# Designing a minibinder against a Pol polyprotein-like beta-barrel protein

The target is the retrovirus-related Pol polyprotein from transposon TNT 1-94-like beta-barrel domain-containing protein, from leotiomyceta.

Target sequence: MPPSGAAYNIDWVWSFDSNTHIATHRDWFTTFTPLTSQITSKHNNTSYSVEGIGSIEIEVRRVMGNVVKRNVGPKNTTVTLRNVLYVPDFVCNVMGHPVREDYDISIGAERWIMDKKTGRGLGMLDKNPAGLVKILLKGQAKGETGFKGDVPEKITAEWSDEERSKH

Starting binder: MSEEEREEEEREFLEELAELLENMMKFFDIHFPPEVRREAEKAIRIARSGDYKAARRQALRVLALFKKYDMKFLYHLLKDFLGIQ

Backbone model:
């Protein structure tokens, strides 16, 4: 089950330059295996402890604005992320480039995430005040944002091949 | 269906269309191609003027522009709203 309260509003930042997904709260995980590893953040040259790995299902907002009575399809959809690292001390959640194994992401005239197999649009992506592209979660309004610390200008999280090969 | 029910459905359509398009534009602001922005703004104005037939025609024009510019997500969302298969 997703976390409640302030933890739910910690951003899921799209990061093309990150080779891994990161979640900062245990409640995000639908499957979870304890794991001892580390990732590096090239943005601030810092290492962070990994405490687990698993799968996460994220409810993404597909329709913006007030409730529309007309049938426009589902208001929310689900994005599944696999091999997500649990890094409780990281500044936010990260959707890294492995997401493109199953989904398409566009930052063109519109910002969206689409199911690669079916071609269905799953949801829109928002921007936070720092200009980072983030998932717009079920129940969030445009512009809602949250970080566990100082807001980064960019995110580059790396789980090295050496660390990955140990698991 | 009574004429009163039809008029109420048309008013709801107009309100919902204007809100849908306005939210799309606000969410994607400066990234809309200028032609798309202009025609969507026109659709919003027509919908708010209360002209059901003109608003629907303009919405179909916006839909065609979404397709022209390969705006797949918004194309299908508006298509579903308009009830087009």
């Amino acid at each position: 089950m997703p976390p409640s309260g302030a933890a739910y509003n910690i951003d899921w930042v799209w990061s093309f330059d990150s080779n891994t997904h990161i979640a900062t709260h245990r409640d995000w995980f639908t499957t979870f295996t304890p794991l001892t590893s580390q990732i590096t953040s090239k943005h601030n040259n810092t290492s962070y402890s990994v405490e687990g790995i698993g799968s996460i299902e994220i409810e993404v907002r597909r329709v913006m604005g007030n409730v529309v009575k007309r049938n426009v399809g589902p208001k929310n959809t689900t994005v599944t992320l696999r091999n997500v690292l649990y890094v409780p001390d990281f500044v936010c959640n990260v959707m890294g480039h492995p997401v493109r194994e199953d989904y398409d992401i566009s930052i063109g005239a519109e910002r969206w995430i689409m199911d690669k197999k079916t071609g269905r649009g799953l949801g829109m992506l928002d921007k936070n005040p720092a200009g980072l592209v983030k998932i717009l979660l079920k129940g969030q309004a445009k512009g809602e944002t949250g970080f566990k610390g100082d807001v980064p200008e960019k995110i580059t999280a790396e789980w090295s091949d050496e660390e990955r090969s140990k698991h | 269906m009574s004429e009163e029910e039809r008029e109420e459905e048309e008013r709801e359509f107009l309100e919902e269309l204007a809100e849908l398009l306005e939210n799309m534009m606000k969410f994607f602001d400066i990234h809309f191609p200028p032609e798309v922005r202009r025609e969507a703004e026109k659709a919003i104005r027509i919908a708010r003027s209360g002209d059901y037939k003109a608003a629907r025609r303009q919405a179909l024009r916006v839909l065609a522009l979404f397709k022209k510019y390969d705006m797949k997500f918004l194309y299908h969302l508006l298509k579903d709203f308009l009830g087009i298969q």

All structures and outcomes here are computed predictions, untested by experiment.

## Round 1: P33->I + F73->W

Binder loop residue P33 only grazes target A109. F73, on helix 4, rests against target R62, W112, G121, G123 and M124, and its backbone hydrogen-bonds to E110.

The prediction is that this pair reduces binding, so it is dropped. No reliable pose emerges. Tryptophan may be too bulky here, but its effect cannot be separated from the loss of proline.

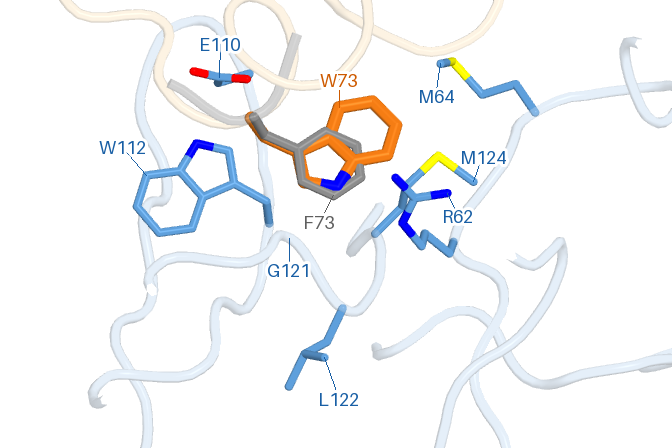
F73->W near target R62, W112 and M124, with the old side chain gray, the new one orange and target residues blue. In every panel, a dashed line is a polar contact in that particular model; the text counts only contacts that most of the models share.

## Round 2: F81->Q

Consider F81, on binder helix 4, which lies against target R70 and V72. With glutamine there, predicted affinity is greatly lowered, and F81 stays.

The binder can no longer be placed with confidence. A polar amide is probably a poor substitute for a ring covering valine and the aliphatic stem of arginine.

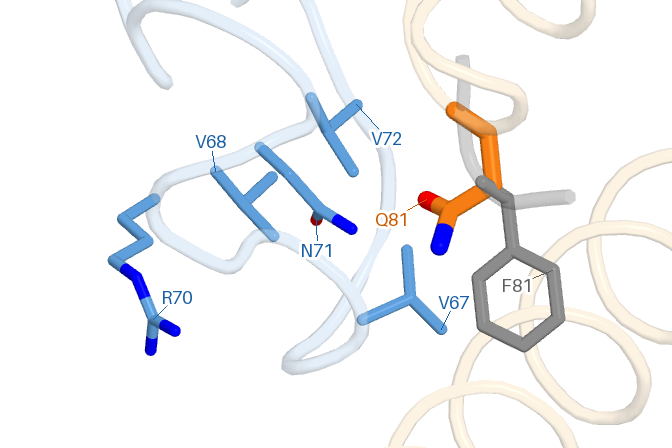
F81->Q beside target R70, N71 and V72.

## Round 3: F73->Y

This replacement adds a hydroxyl to the ring lying among target R62, W112, G121, G123 and M124. For this variant, predicted affinity improves, and it becomes the working design.

Y73 keeps most of the packing, reaches target M114 and hydrogen-bonds to the backbone of R62 and G123. The hydroxyl likely satisfies polar backbone groups that phenylalanine cannot.

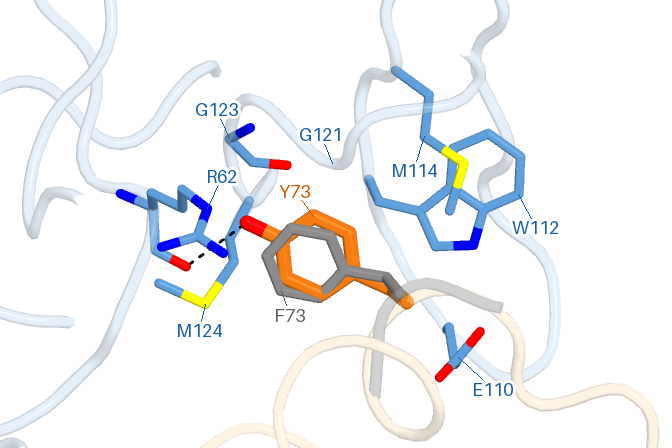
F73->Y among target R62, W112, M114 and G123.

## Round 4: N23->F + F81->Y

N23, on binder helix 1, touches target M64, while F81 touches target V72. Under this variant, interaction is predicted to be strongly disfavoured, and neither replacement is kept.

F23 meets target M64 and M124, and Y81 meets target R70 and V72. Elsewhere, hydrogen bonds from binder F27 to target R111 and from Y73 to target G123 disappear. The added bulk may shift the binder, though either replacement could be responsible.

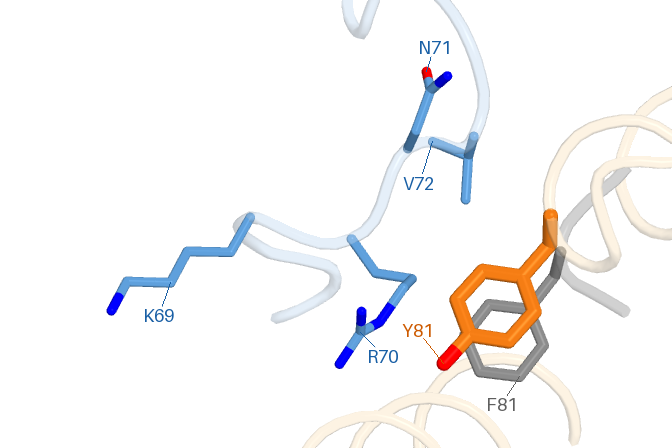
F81->Y beside target R70 and V72.

## Round 5: N23->I

Binder N23, next to target M64, now changes alone. Against the working design, the variant loses on predicted affinity and is set aside.

I23 still touches target M64, and binder E16 gains a hydrogen bond to the backbone of target R70. These contacts do not explain the decline.

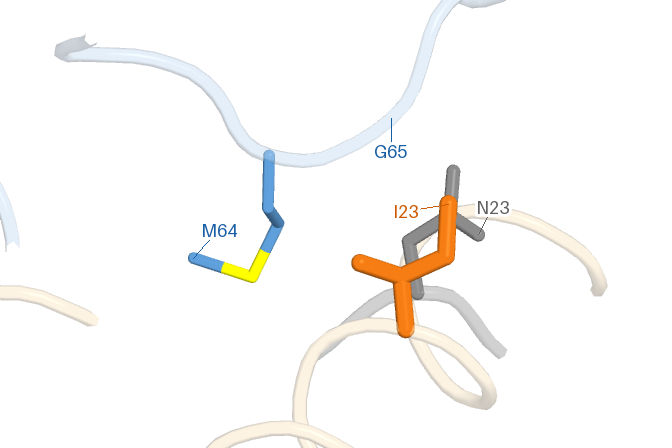
N23->I beside target M64 and G65.

## Round 6: F28->L

Binder loop residue F28 leans on target E110. Once it becomes leucine, the binder is expected to grip about as tightly as the working design, which keeps F28.

L28 just brushes target A109. Binder E19 and D29 gain hydrogen bonds to the backbone of target N66 and A109, respectively, while L74 loses its bond to target E110. Gains and losses plausibly cancel.

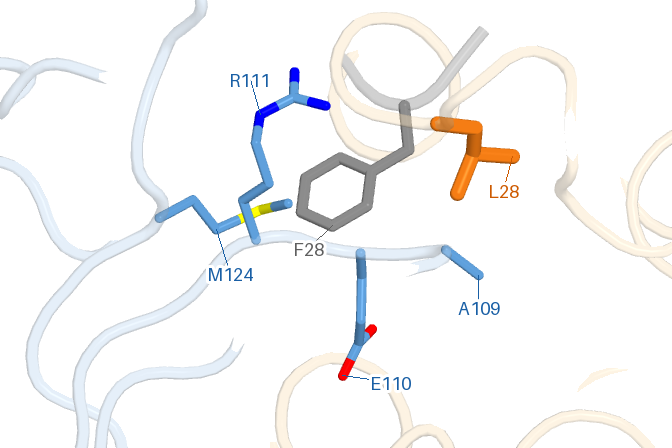
F28->L near target A109, E110 and R111.

## Round 7: H31->N + H76->Q

Binder H31 touches target A109 from a loop, while H76, on helix 4, has no lasting target contact. The predicted call is enhanced binding, and both replacements carry forward.

N31 still touches target A109, and Q76 hydrogen-bonds to the backbone of target G119 and G121. Glutamine's flexible amide suits the accessible backbone around glycines, a plausible source of the gain, although neither replacement is tested alone.

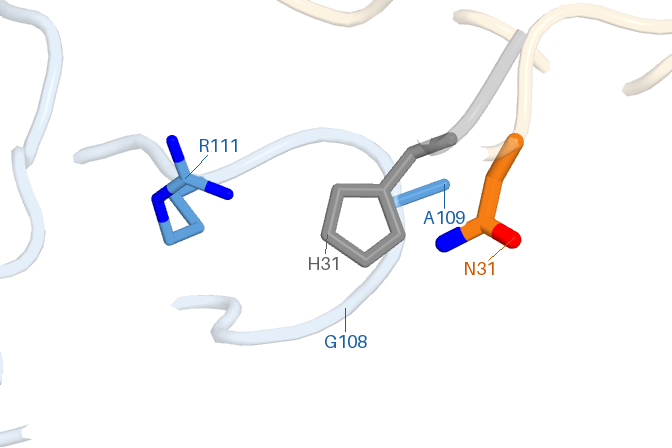
H31->N near target G108, A109 and R111.

## Round 8: M71->F

Consider binder loop residue M71, in marginal contact with target E110. With phenylalanine there, modelled affinity is raised, and F71 joins the working design.

The ring settles against target E110. Binder E12 gains a salt bridge to target R70, M24 reaches target M64, and I30 replaces N31 against target A109, though Y73 loses its hydrogen bond to target G123. A rigid, nonpolar side chain may seat this loop better.

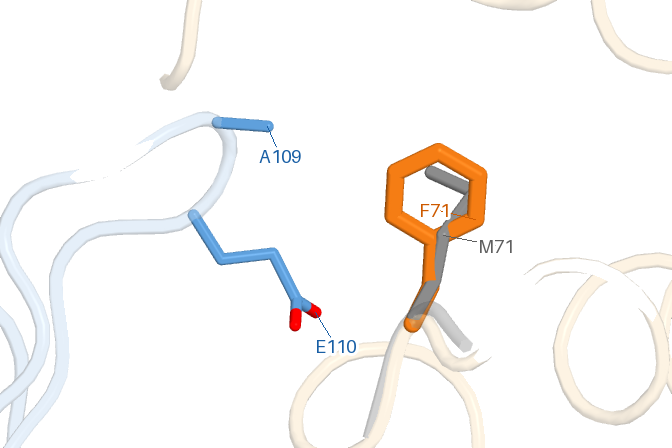
M71->F beside target A109 and E110.

## Round 9: Q76->F + F81->V

Binder Q76 bonds to the backbone of target G119 and G121 and touches R120. F81 contacts target V68 and V72 and shares a backbone hydrogen bond with target N71. For this variant, computed affinity declines, so the working design stands.

F76 makes no steady contact, and V81 retains only target V72. Phenylalanine cannot supply the amide's hydrogen bonds, and valine covers less surface than a ring, so both may contribute.

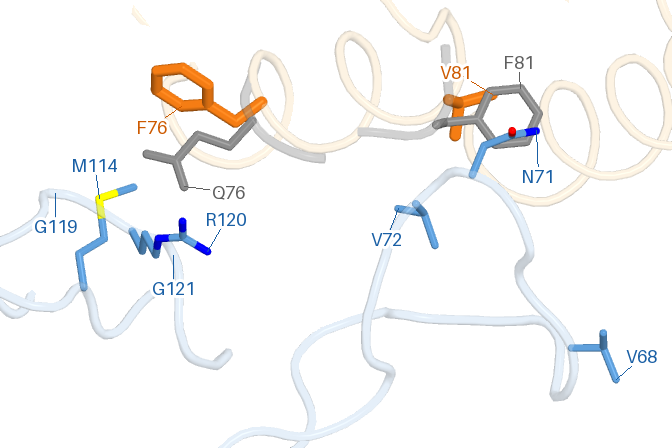
Q76->F + F81->V with target V68, V72, G119 and G121.

## Round 10: E12->P + Y73->E

E12, on binder helix 1, forms a salt bridge with target R70. Y73 bonds to the backbone of target R62 and nestles among W112, M114, G121, G123 and M124. Interaction is predicted to be heavily disfavoured under this pair, which is discarded.

There is no dependable pose to inspect. Proline may disrupt the helix, and glutamate would put a charge in a largely nonpolar pocket.

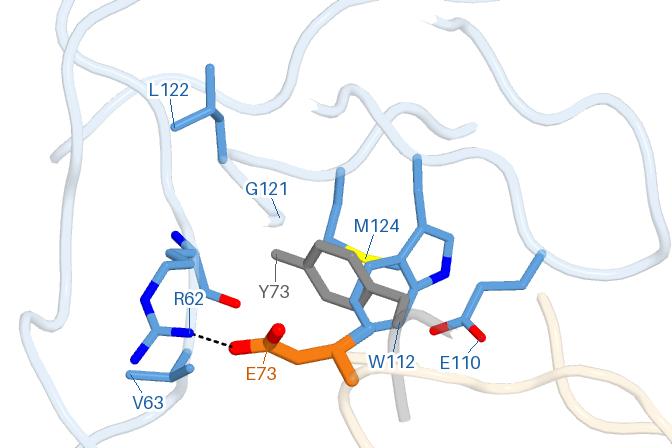
Y73->E among target R62, E110, W112 and M124.

## Round 11: L20->F + L74->H

L20, on binder helix 1, touches target V68. L74, on helix 4, contributes only a backbone hydrogen bond to target E110. Against the working design, this variant wins on predicted affinity, and both replacements are kept.

F20 lies against target V67. H74 keeps the backbone bond, adds another hydrogen bond to target E110 and packs against it and M64. Binder F13 now touches target R70, while E12 loses its salt bridge. Histidine seems suited to a spot between an acid and a methionine, but F20 may share the credit.

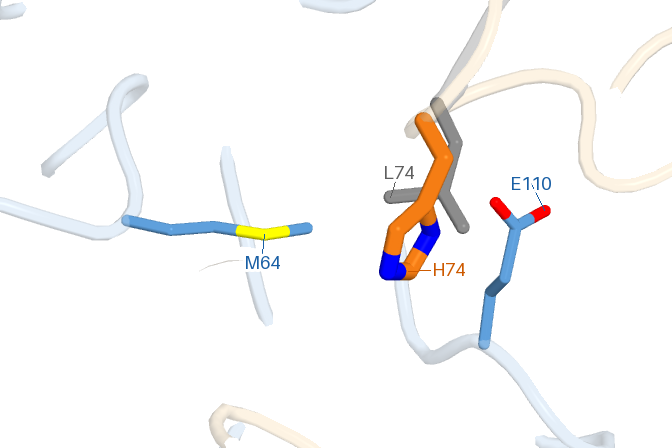
L74->H with target M64 and E110.

## Round 12: F71->D + K72->M

Binder F71 rests on target E110, to which K72, on helix 4, makes a backbone hydrogen bond. Once both are replaced, the binder is expected to grip far more loosely, so neither change survives.

The modelled pose is too uncertain to read. Adding an acid and removing a positive charge near target E110 may cause repulsion, on top of losing the ring.

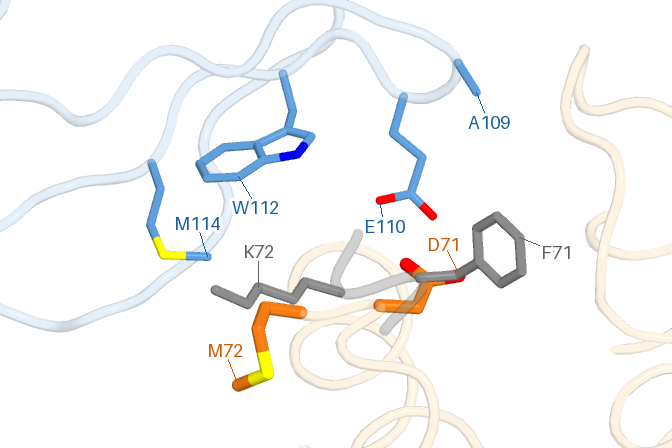
F71->D + K72->M near target A109, E110 and M114.

## Round 13: F71->N

Here the binder ring against target E110 alone gives way to a neutral amide. The prediction is sharply reduced binding, and F71 stays.

The asparagine still touches target E110, but binder E16, M24 and F27 lose contacts with target K69, M64 and M124, respectively. No added charge is needed for this decline. Across the residues tried, position 71 appears to need nonpolar bulk, perhaps to keep the wider interface aligned.

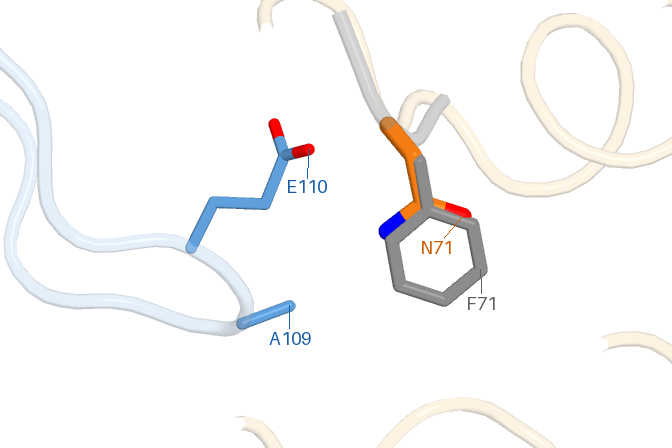
F71->N beside target A109 and E110.

## Round 14: E16->D + F28->H

Consider E16, on binder helix 1, which bonds to the backbone of target K69 and R70 and forms a salt bridge with R70. Binder F28 now touches target M64, E110, R111 and M124. With both replaced, predicted affinity is lowered, and the pair is dropped.

D16 keeps the salt bridge and touches target V68 but loses the backbone bonds, probably because it is shorter. H28 retains only target M64 and M124. Either loss could matter.

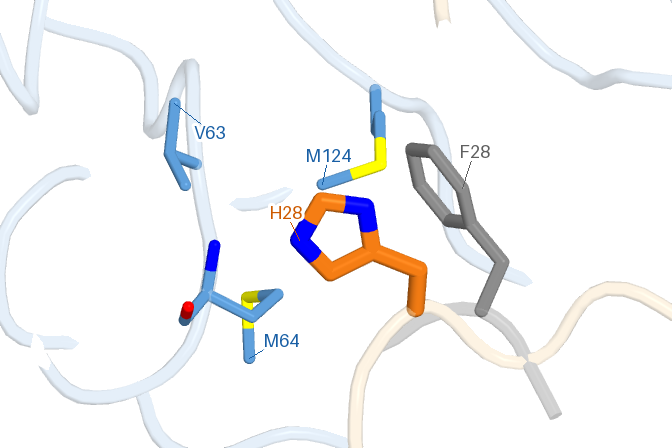
F28->H near target V63, M64 and M124, with the old binder laid onto the new pose.

## Round 15: F27->Q + D80->F

F27, on binder helix 1, covers target M64, M124, L136 and K142. D80, on helix 4, forms salt bridges with target R62 and R120 and touches V72. For this variant, predicted affinity declines, and the working design is unchanged.

Q27 keeps only target M64, and F80 only target V72. The likely cost is a double mismatch: an amide on a mostly nonpolar patch, and an uncharged ring where arginines had an acidic partner.

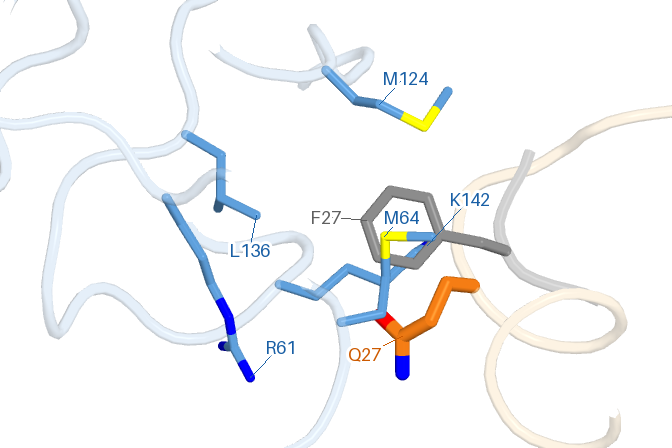
F27->Q near target M64, M124, L136 and K142.

## The final design

The best design comes from round 11 and carries L20->F + H31->N + M71->F + F73->Y + L74->H + H76->Q. It is predicted to bind far better than the starting binder, with a confidently modelled interface.

Final binder: MSEEEREEEEREFLEELAEFLENMMKFFDINFPPEVRREAEKAIRIARSGDYKAARRQALRVLALFKKYDFKYHYQLLKDFLGIQ

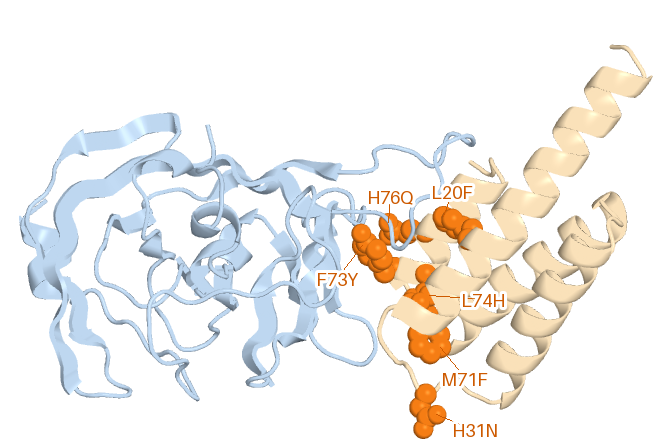
The whole final complex, with the target pale blue, the binder pale orange and side chains that differ from the start as orange spheres.

## What this target wants from a binder

The predictions favour aromatic packing combined with hydrogen bonds to the target's backbone. Single replacements give the clearest support: tyrosine at binder position 73, in the pocket by target W112 and M124; phenylalanine at 71, against target E110; and phenylalanine at 81, over target R70 and V72.

Paired replacements give less certain support to the rest. They favour phenylalanine at binder positions 20 and 27, for target V67 and the M64 and M124 patch, with histidine at 74 for target E110 and glutamine at 76 for the backbone of target G119 and G121. Acids suit the arginines, with binder E16 facing target R70 and binder D80 facing target R62 and R120.

The predictions argue against small polar residues at binder position 71, glutamine at 81 and isoleucine at 23. Tryptophan or glutamate at 73, tyrosine or valine at 81, and proline in helix 1 also warrant caution, though each appears only in a pair. Extra hydrophobic bulk is not favoured everywhere, particularly where it would replace a side chain's hydrogen bonds or salt bridges.